The target is the cyanobacterial small ribosomal subunit protein bS20: MANNNSAKKRIQIAERNRIQNRTYKSAMRTLMKRCFEACGAYSEKPSEDAKKDIQNSMNDAFSKIDKAVKTGVLHRNTGANQKSRLTSVVKKTIEPVVK

The starting design is an 82-residue minibinder: PSKEERRAAREATLREARLDMAAMVAEDEFGNPEAPEEDLELFGEIPEDEEDEDIRETAEMFRLFEKVYPAMLRNAERELNQ

Computed backbone of the complex, before any changes:
């Protein structure tokens, strides 16, 4: 069994550093969850509709990131990193390995 | 590339996707260190009745992608067999 105290401790340390951004963090977590759920649904039953759901959820997350950068909630570099990682997950979920 | 080479490349890609999902939860939300693969399992073991809302929600996300990753692997295998 894994050590729950270790994972809990790591989250607590990170939370100390993020208190000022709690509202953004909560909203972004919701959007990321939707995107991961869409990736899972696509993987269970690939279809063009499922792919579109992934793209829509990614676009919603990008919009939130862009707004956060514009209003000063996020530094531009942080926003770019978040977009890059989300894009990487979506691309790896949808695209075949090699042709 | 051979079927075996395509399988290996696809599996490596999906392993990277798993790490990317974990990093988004640990890094981008917290602005802090990467969660190593061993710690991903630890996040999945946090109880459902955890008092801290942020910890509880993070654990729910980890449980979610523990469902997503096996689905990706099953889909990859279906693609290779087509």
């Amino acid at each position: 069994m894994a050590n729950n105290n270790s994972a809990k401790k790591r989250i607590q340390i990170a939370e100390r550093n993020r208190i000022q951004n709690r509202t953004y963090k909560s909203a972004m977590r919701t959007l990321m969850k939707r995107c991961f759920e869409a990736c899972g649904a696509y993987s269970e039953k690939p279809s063009e509709d499922a792919k579109k759901d992934i793209q829509n959820s990614m676009n919603d997350a990008f919009s939130k990131i862009d707004k956060a950068v514009k209003t000063g909630v996020l530094h531009r570099n942080t926003g770019a990193n978040q977009k890059s990682r989300l894009t990487s997950v979506v691309k790896k979920t949808i695209e075949p390995v090699v042709k | 590339p051979s079927k075996e080479e395509r399988r290996a490349a696809r599996e490596a890609t999906l392993r990277e996707a798993r790490l990317d999902m974990a990093a988004m939860v640990a890094e981008d939300e917290f602005g802090n260190p990467e969660a190593p693969e061993e710690d991903l399992e630890l996040f999945g073991e946090i109880p459902e009745d955890e008092e801290d809302e942020d910890i509880r929600e993070t654990a729910e996300m980890f449980r979610l992608f523990e469902k997503v990753y096996p689905a990706m692997l099953r889909n990859a295998e279906r693609e290779l067999n087509q």

The site runs along the target's helices, where hydrophobic M32, F36, L86 and V89 lie among charged residues such as R29, E44, R85 and K92. All structures and outcomes here come from computation, not from experiment. Each candidate makes one change to the parent sequence, the best design so far.

## E45D

Q: In binder helix 2, the backbone of E45 hydrogen-bonds to target N4. Does E45D favor binding or disfavor it?

A: It strongly disfavors predicted binding. The model cannot place this candidate reliably, so contacts offer no explanation.

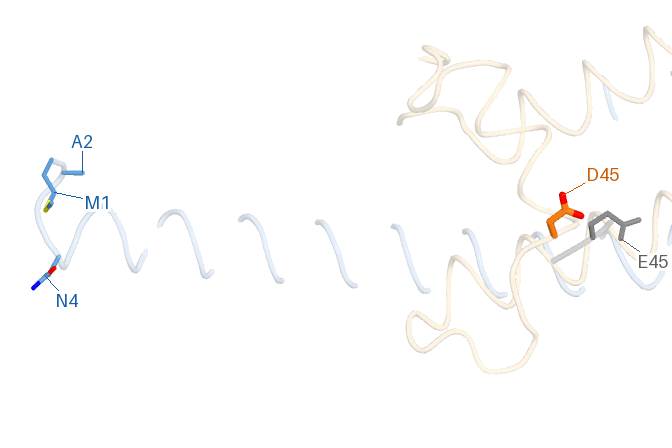
E45D with target M1, A2 and N4, showing the old side chain in gray, the new in orange and target residues in blue. Each close-up shows one of several predicted models, with close polar atoms joined by dashes; the text goes by what most predictions agree on, which may be fewer bonds.

## R10A

Q: Binder R10, in helix 1, touches target V97 and hydrogen-bonds to the backbone of K92 and E95. How does R10A fare against the parent sequence?

A: It is predicted to fare better and is carried forward. A10 still touches target V97, while the binder shifts and brings its L14 and A76 against target P96. Removing the long arginine may allow this fit.

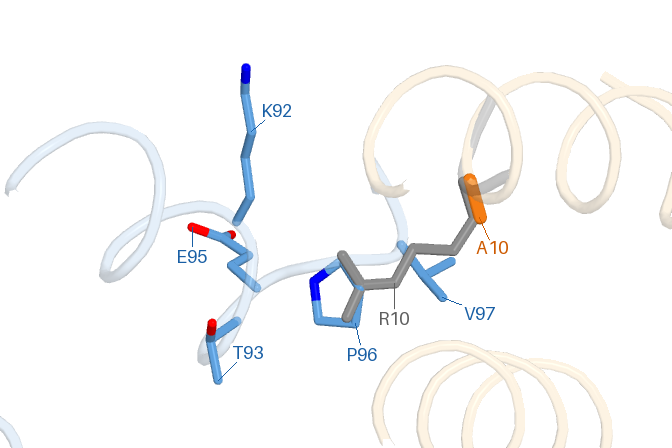
R10A with target K92, E95, P96 and V97.

## D52L

Q: Binder loop residue D52 has no lasting target contact. What's the verdict on D52L?

A: Indifferent: no real difference in predicted binding. The pose shifts, but leucine finds no steady partner either, which probably explains the result.

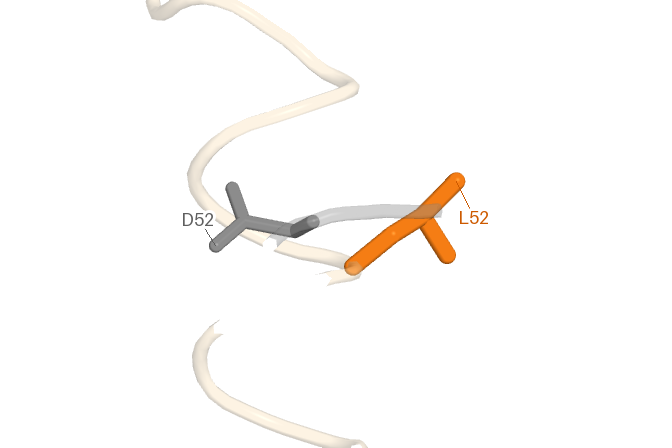
D52L, with the old binder overlaid on the new pose and no target residue near enough to draw.

## A71E

Q: Binder A71, in helix 3, rests against target E44. Is A71E one to keep, cut or shrug at?

A: Cut; modelled binding worsens. E71 puts a negative charge beside target E44, which loses its salt bridge to binder R74. Repulsion likely contributes.

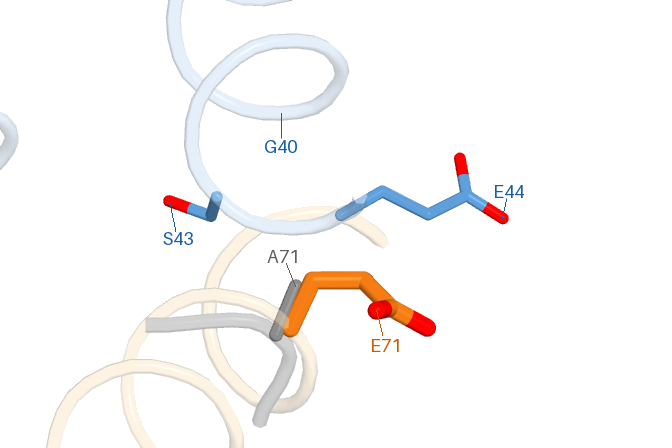
A71E beside target G40, S43 and E44.

## A71Y

Q: Does A71Y, at the same contact with target E44, favor binding or disfavor it?

A: It disfavors predicted binding heavily. Tyrosine meets target S43 and E44, but salt bridges from binder R74 to target E44 and binder E60 to target K33 disappear. The ring seems too large here.

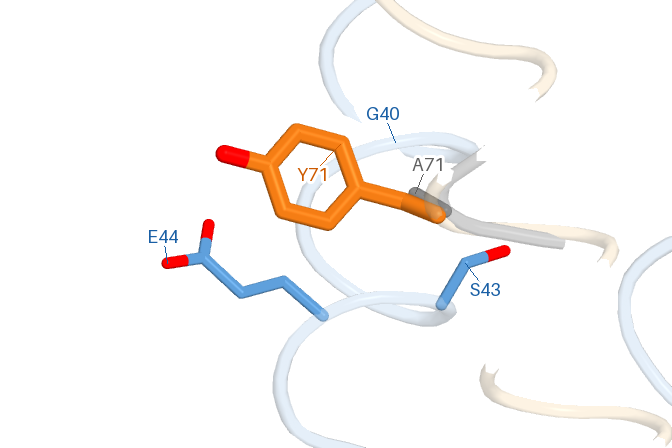
A71Y beside target G40, S43 and E44.

## D20Y

Q: Binder D20, in helix 1, forms salt bridges with target R85 and K92 and a hydrogen bond with S88. How does D20Y compare?

A: It fares worse in the prediction. Tyrosine lies against target R85 and S88 without those polar bonds, and binder A10 and L14 lose target V97 and P96. Its bulk may unsettle the helix's fit.

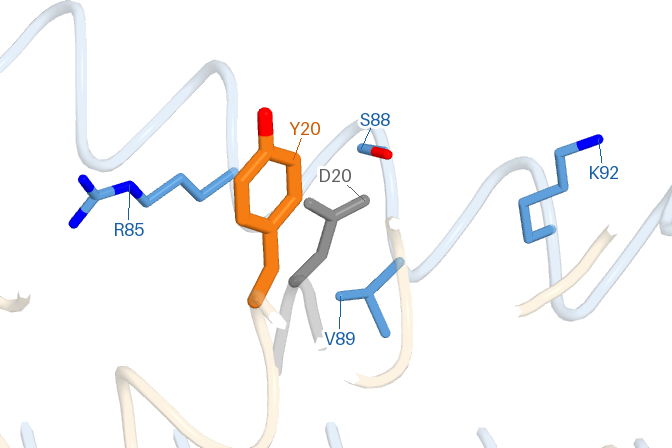
D20Y among target R85, S88, V89 and K92.

## E27R

Q: Binder E27, in helix 1, forms a salt bridge with target R85. What's the verdict on E27R?

A: Indifferent: computed binding holds level. Arginine has no stable partner, suggesting that the bridge is dispensable.

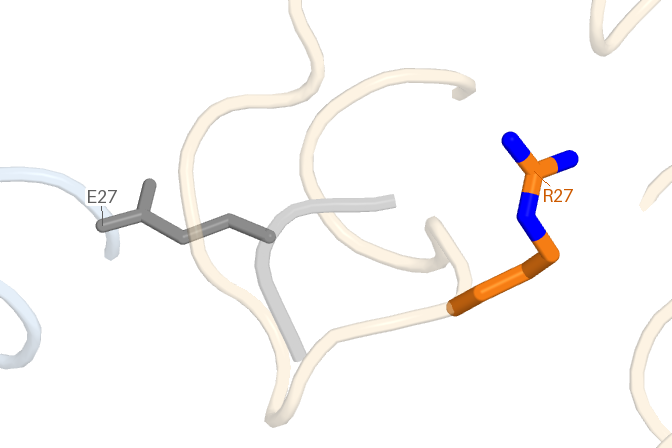
E27R, with the old binder overlaid on the new pose and no target residue within drawing range.

## A71G

Q: A71G removes the binder methyl group that touches target E44. What's the call?

A: Cut; expected binding weakens. Glycine only grazes target S43 and E44 and may loosen the helix. Alanine seems to offer contact without crowding.

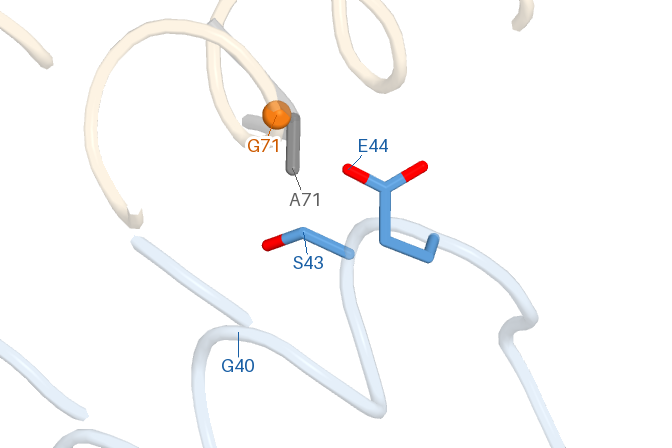
A71G beside target G40, S43 and E44.

## M24G

Q: Binder M24, in helix 1, nestles among target M32, F36, R85 and L86, and its backbone hydrogen-bonds to Q82. Does M24G help binding or hinder it?

A: It greatly hinders predicted binding. Glycine scarcely reaches target R85, the pose shifts, and binder A10 and L14 lose target V97 and P96. An emptied space and a more flexible backbone are plausible causes.

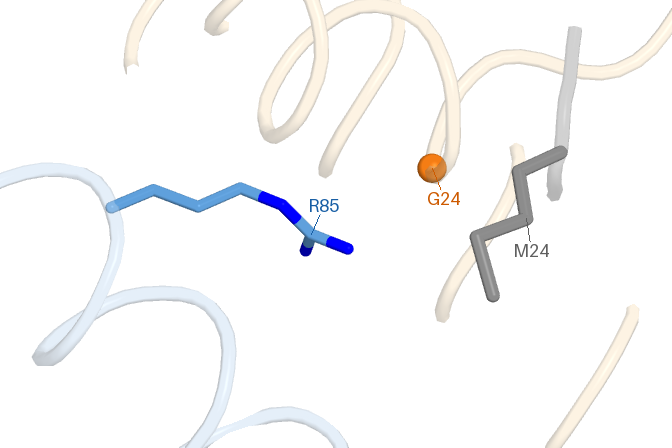
M24G near target R85, with the old binder overlaid on the new pose.

## F65I

Q: Binder F65, in helix 3, leans on target F36. How does the F65I candidate fare?

A: Better, by prediction, so F65I joins R10A in the parent sequence. Isoleucine retains target F36, and binder E27, D28 and V68 gain contact with target T78, M32 and C39, respectively. A smaller hydrophobic side chain may let the helices settle, outweighing lost salt bridges from binder D20 and E60 to target R85 and K33.

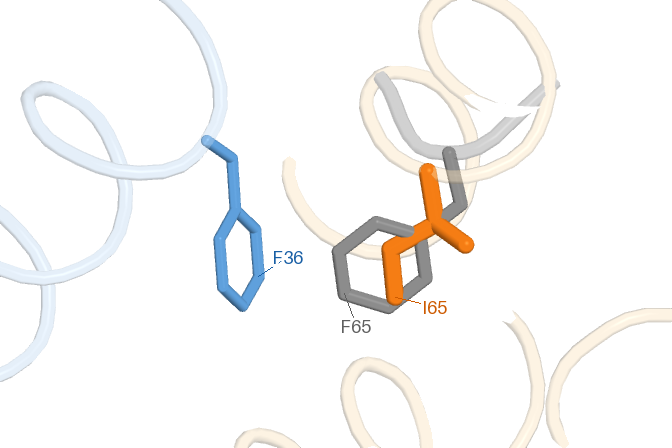
F65I against target F36.

## M24Q

Q: Binder M24 now touches target M32, F36, Q82, R85 and L86. What's the verdict on M24Q?

A: Indifferent: modelled binding is similar. Glutamine gives up target F36 and L86 but keeps the others and hydrogen-bonds to R85, which may compensate.

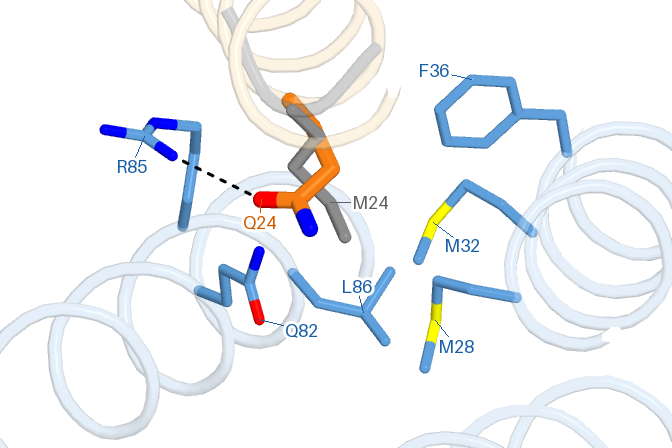
M24Q among target M32, F36, Q82, R85 and L86.

## I55L

Q: Binder I55, in helix 3, contacts target I11. Keep I55L, cut it, or call it even?

A: Even; predicted binding is flat. Leucine makes no persistent contact, so this one appears to matter little.

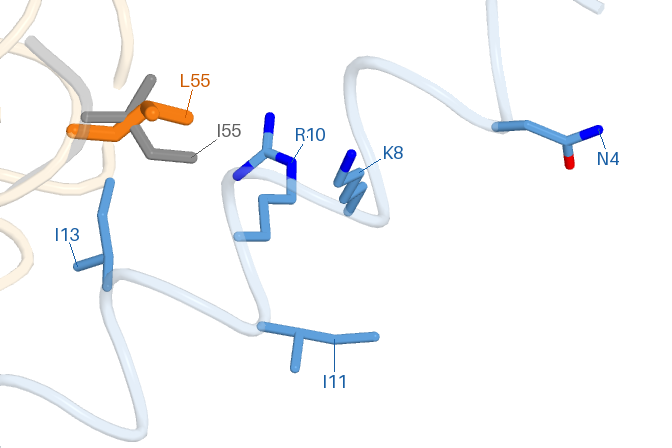
I55L near target K8, R10 and I11.

## L42W

Q: Binder L42, in helix 2, sits against target A7. Does L42W favor binding or disfavor it?

A: Neither, the model suggests. Tryptophan touches target S6 and K9 instead, apparently an even exchange.

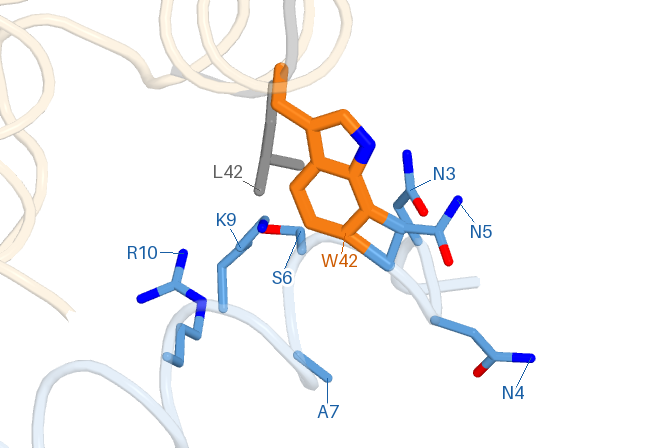
L42W near target S6, A7 and K9.

## N75R

Q: Binder N75, in helix 3, touches target S43. How does N75R compare with the parent sequence?

A: It is predicted to fare about equally. Arginine also reaches target P46 and P96 and hydrogen-bonds to the backbone of T93 and I94. Binder M72 loses target T93, perhaps cancelling the gain.

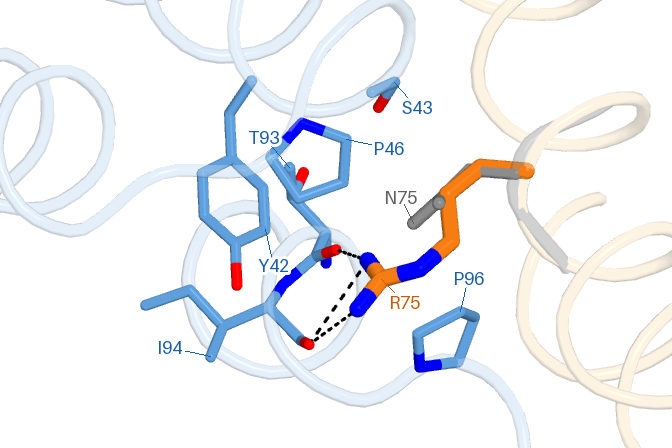
N75R with target S43, P46, T93, I94 and P96.

## M24N

Q: M24N puts a short amide where binder methionine meets the target's M32, F36 and L86. What's the verdict?

A: Indifferent: expected binding is much the same. Asparagine leaves those hydrophobic residues but hydrogen-bonds to target R85 and the Q82 backbone. Polar bonds seem able to stand in for packing here.

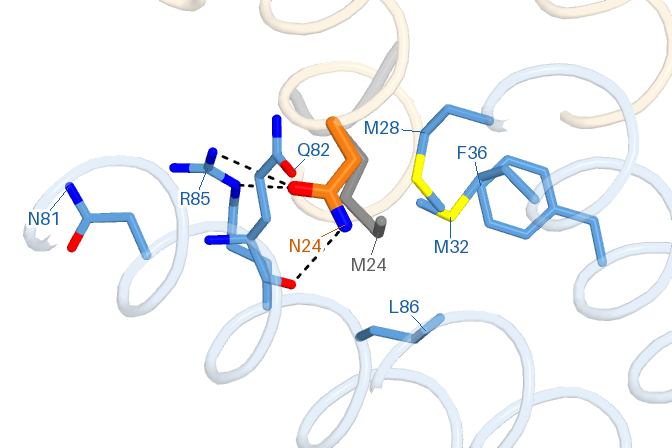
M24N among target M32, F36, Q82 and R85.

## D20N

Q: Binder D20 now has a hydrogen bond to target S88 and a salt bridge to K92. What's the call on D20N?

A: Indifferent; computed binding is flat. Asparagine trades those bonds for contact with target R85. Set beside D20Y, this suggests that size matters more than charge.

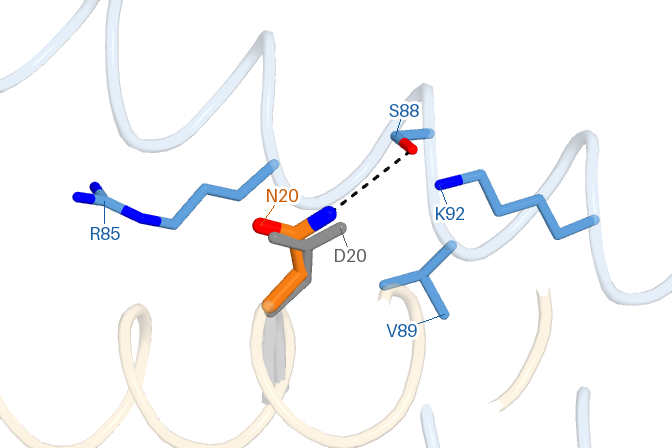
D20N among target R85, S88, V89 and K92.

## M24L

Q: Binder M24 spans the target patch from M32 and F36 across to Q82, R85 and L86. Does M24L help or hinder?

A: Neither, by prediction. Leucine touches the same residues, probably because it resembles methionine in size and hydrophobicity.

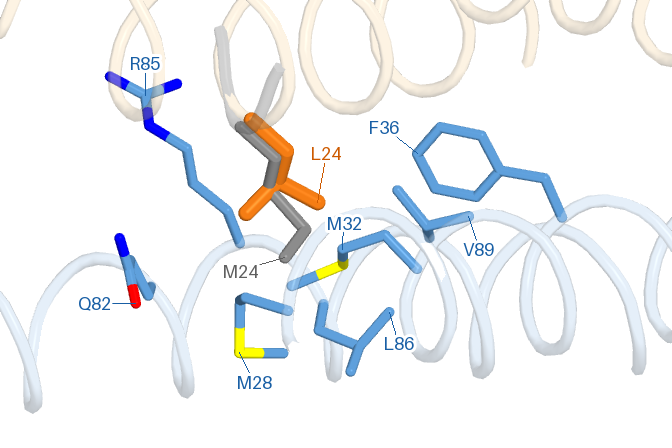
M24L among target M32, F36, Q82, R85 and L86.

## M21W

Q: Binder M21, in helix 1, lies against target F36 and V89. How does M21W fare?

A: Worse, in the model. Tryptophan adds target C35 and L86, but binder M24 loses its contact with target F36 and its bond to Q82, and binder E27 leaves target T78. The large ring likely displaces its neighbors.

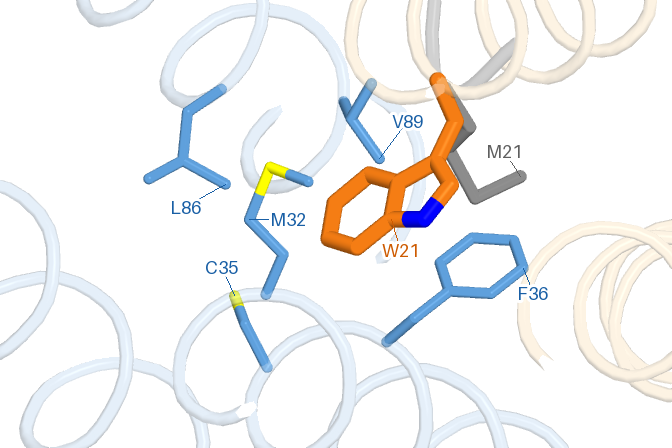
M21W among target C35, F36, L86 and V89.

## A23Y

Q: Binder A23, in helix 1, touches target R85. What's the verdict on A23Y?

A: Indifferent: predicted binding stays about level. Tyrosine also meets target R85, so there appears to be room for a ring but little to gain from one.

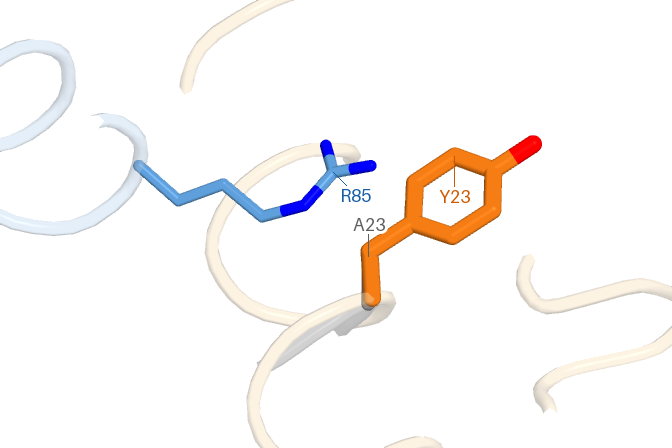
A23Y beside target R85.

## The overall best

The best design carries R10A/F65I and is predicted to bind far better than the start: PSKEERRAAAEATLREARLDMAAMVAEDEFGNPEAPEEDLELFGEIPEDEEDEDIRETAEMFRLIEKVYPAMLRNAERELNQ

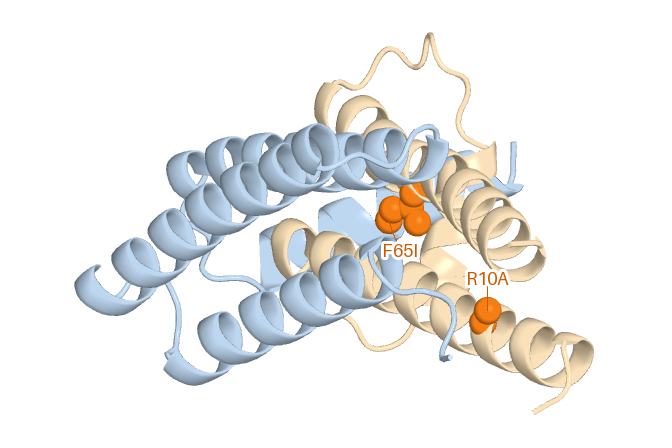
The final complex, with the target pale blue, the binder pale orange and the R10A/F65I side chains as orange spheres.

## What this target wants

The predictions favor a hydrophobic core in which binder M21, M24, M61, L64, I65 and V68 surround target F36. Around it, binder E16 and D20 pair with target K92, binder E29 and E57 with target R29, and binder R74 with target E44. Many of these roles rest on modelled contacts alone.

On the binder, the predictions prefer alanine to arginine at 10, isoleucine to phenylalanine at 65, methionine to tryptophan at 21, and alanine to everything else tried at 71. Position 20 suits a compact aspartate or asparagine. Position 24 needs a side chain, either hydrophobic (methionine, leucine) or hydrogen-bonding (glutamine, asparagine), while 23, 27, 42, 52, 55 and 75 tolerate the changes tried.

The predictions argue against large rings at 20, 21 and 71, glycine at 24 or 71, glutamate facing target E44, and shortening binder E45 to aspartate. An added contact seems worth little if it costs the neighbors theirs.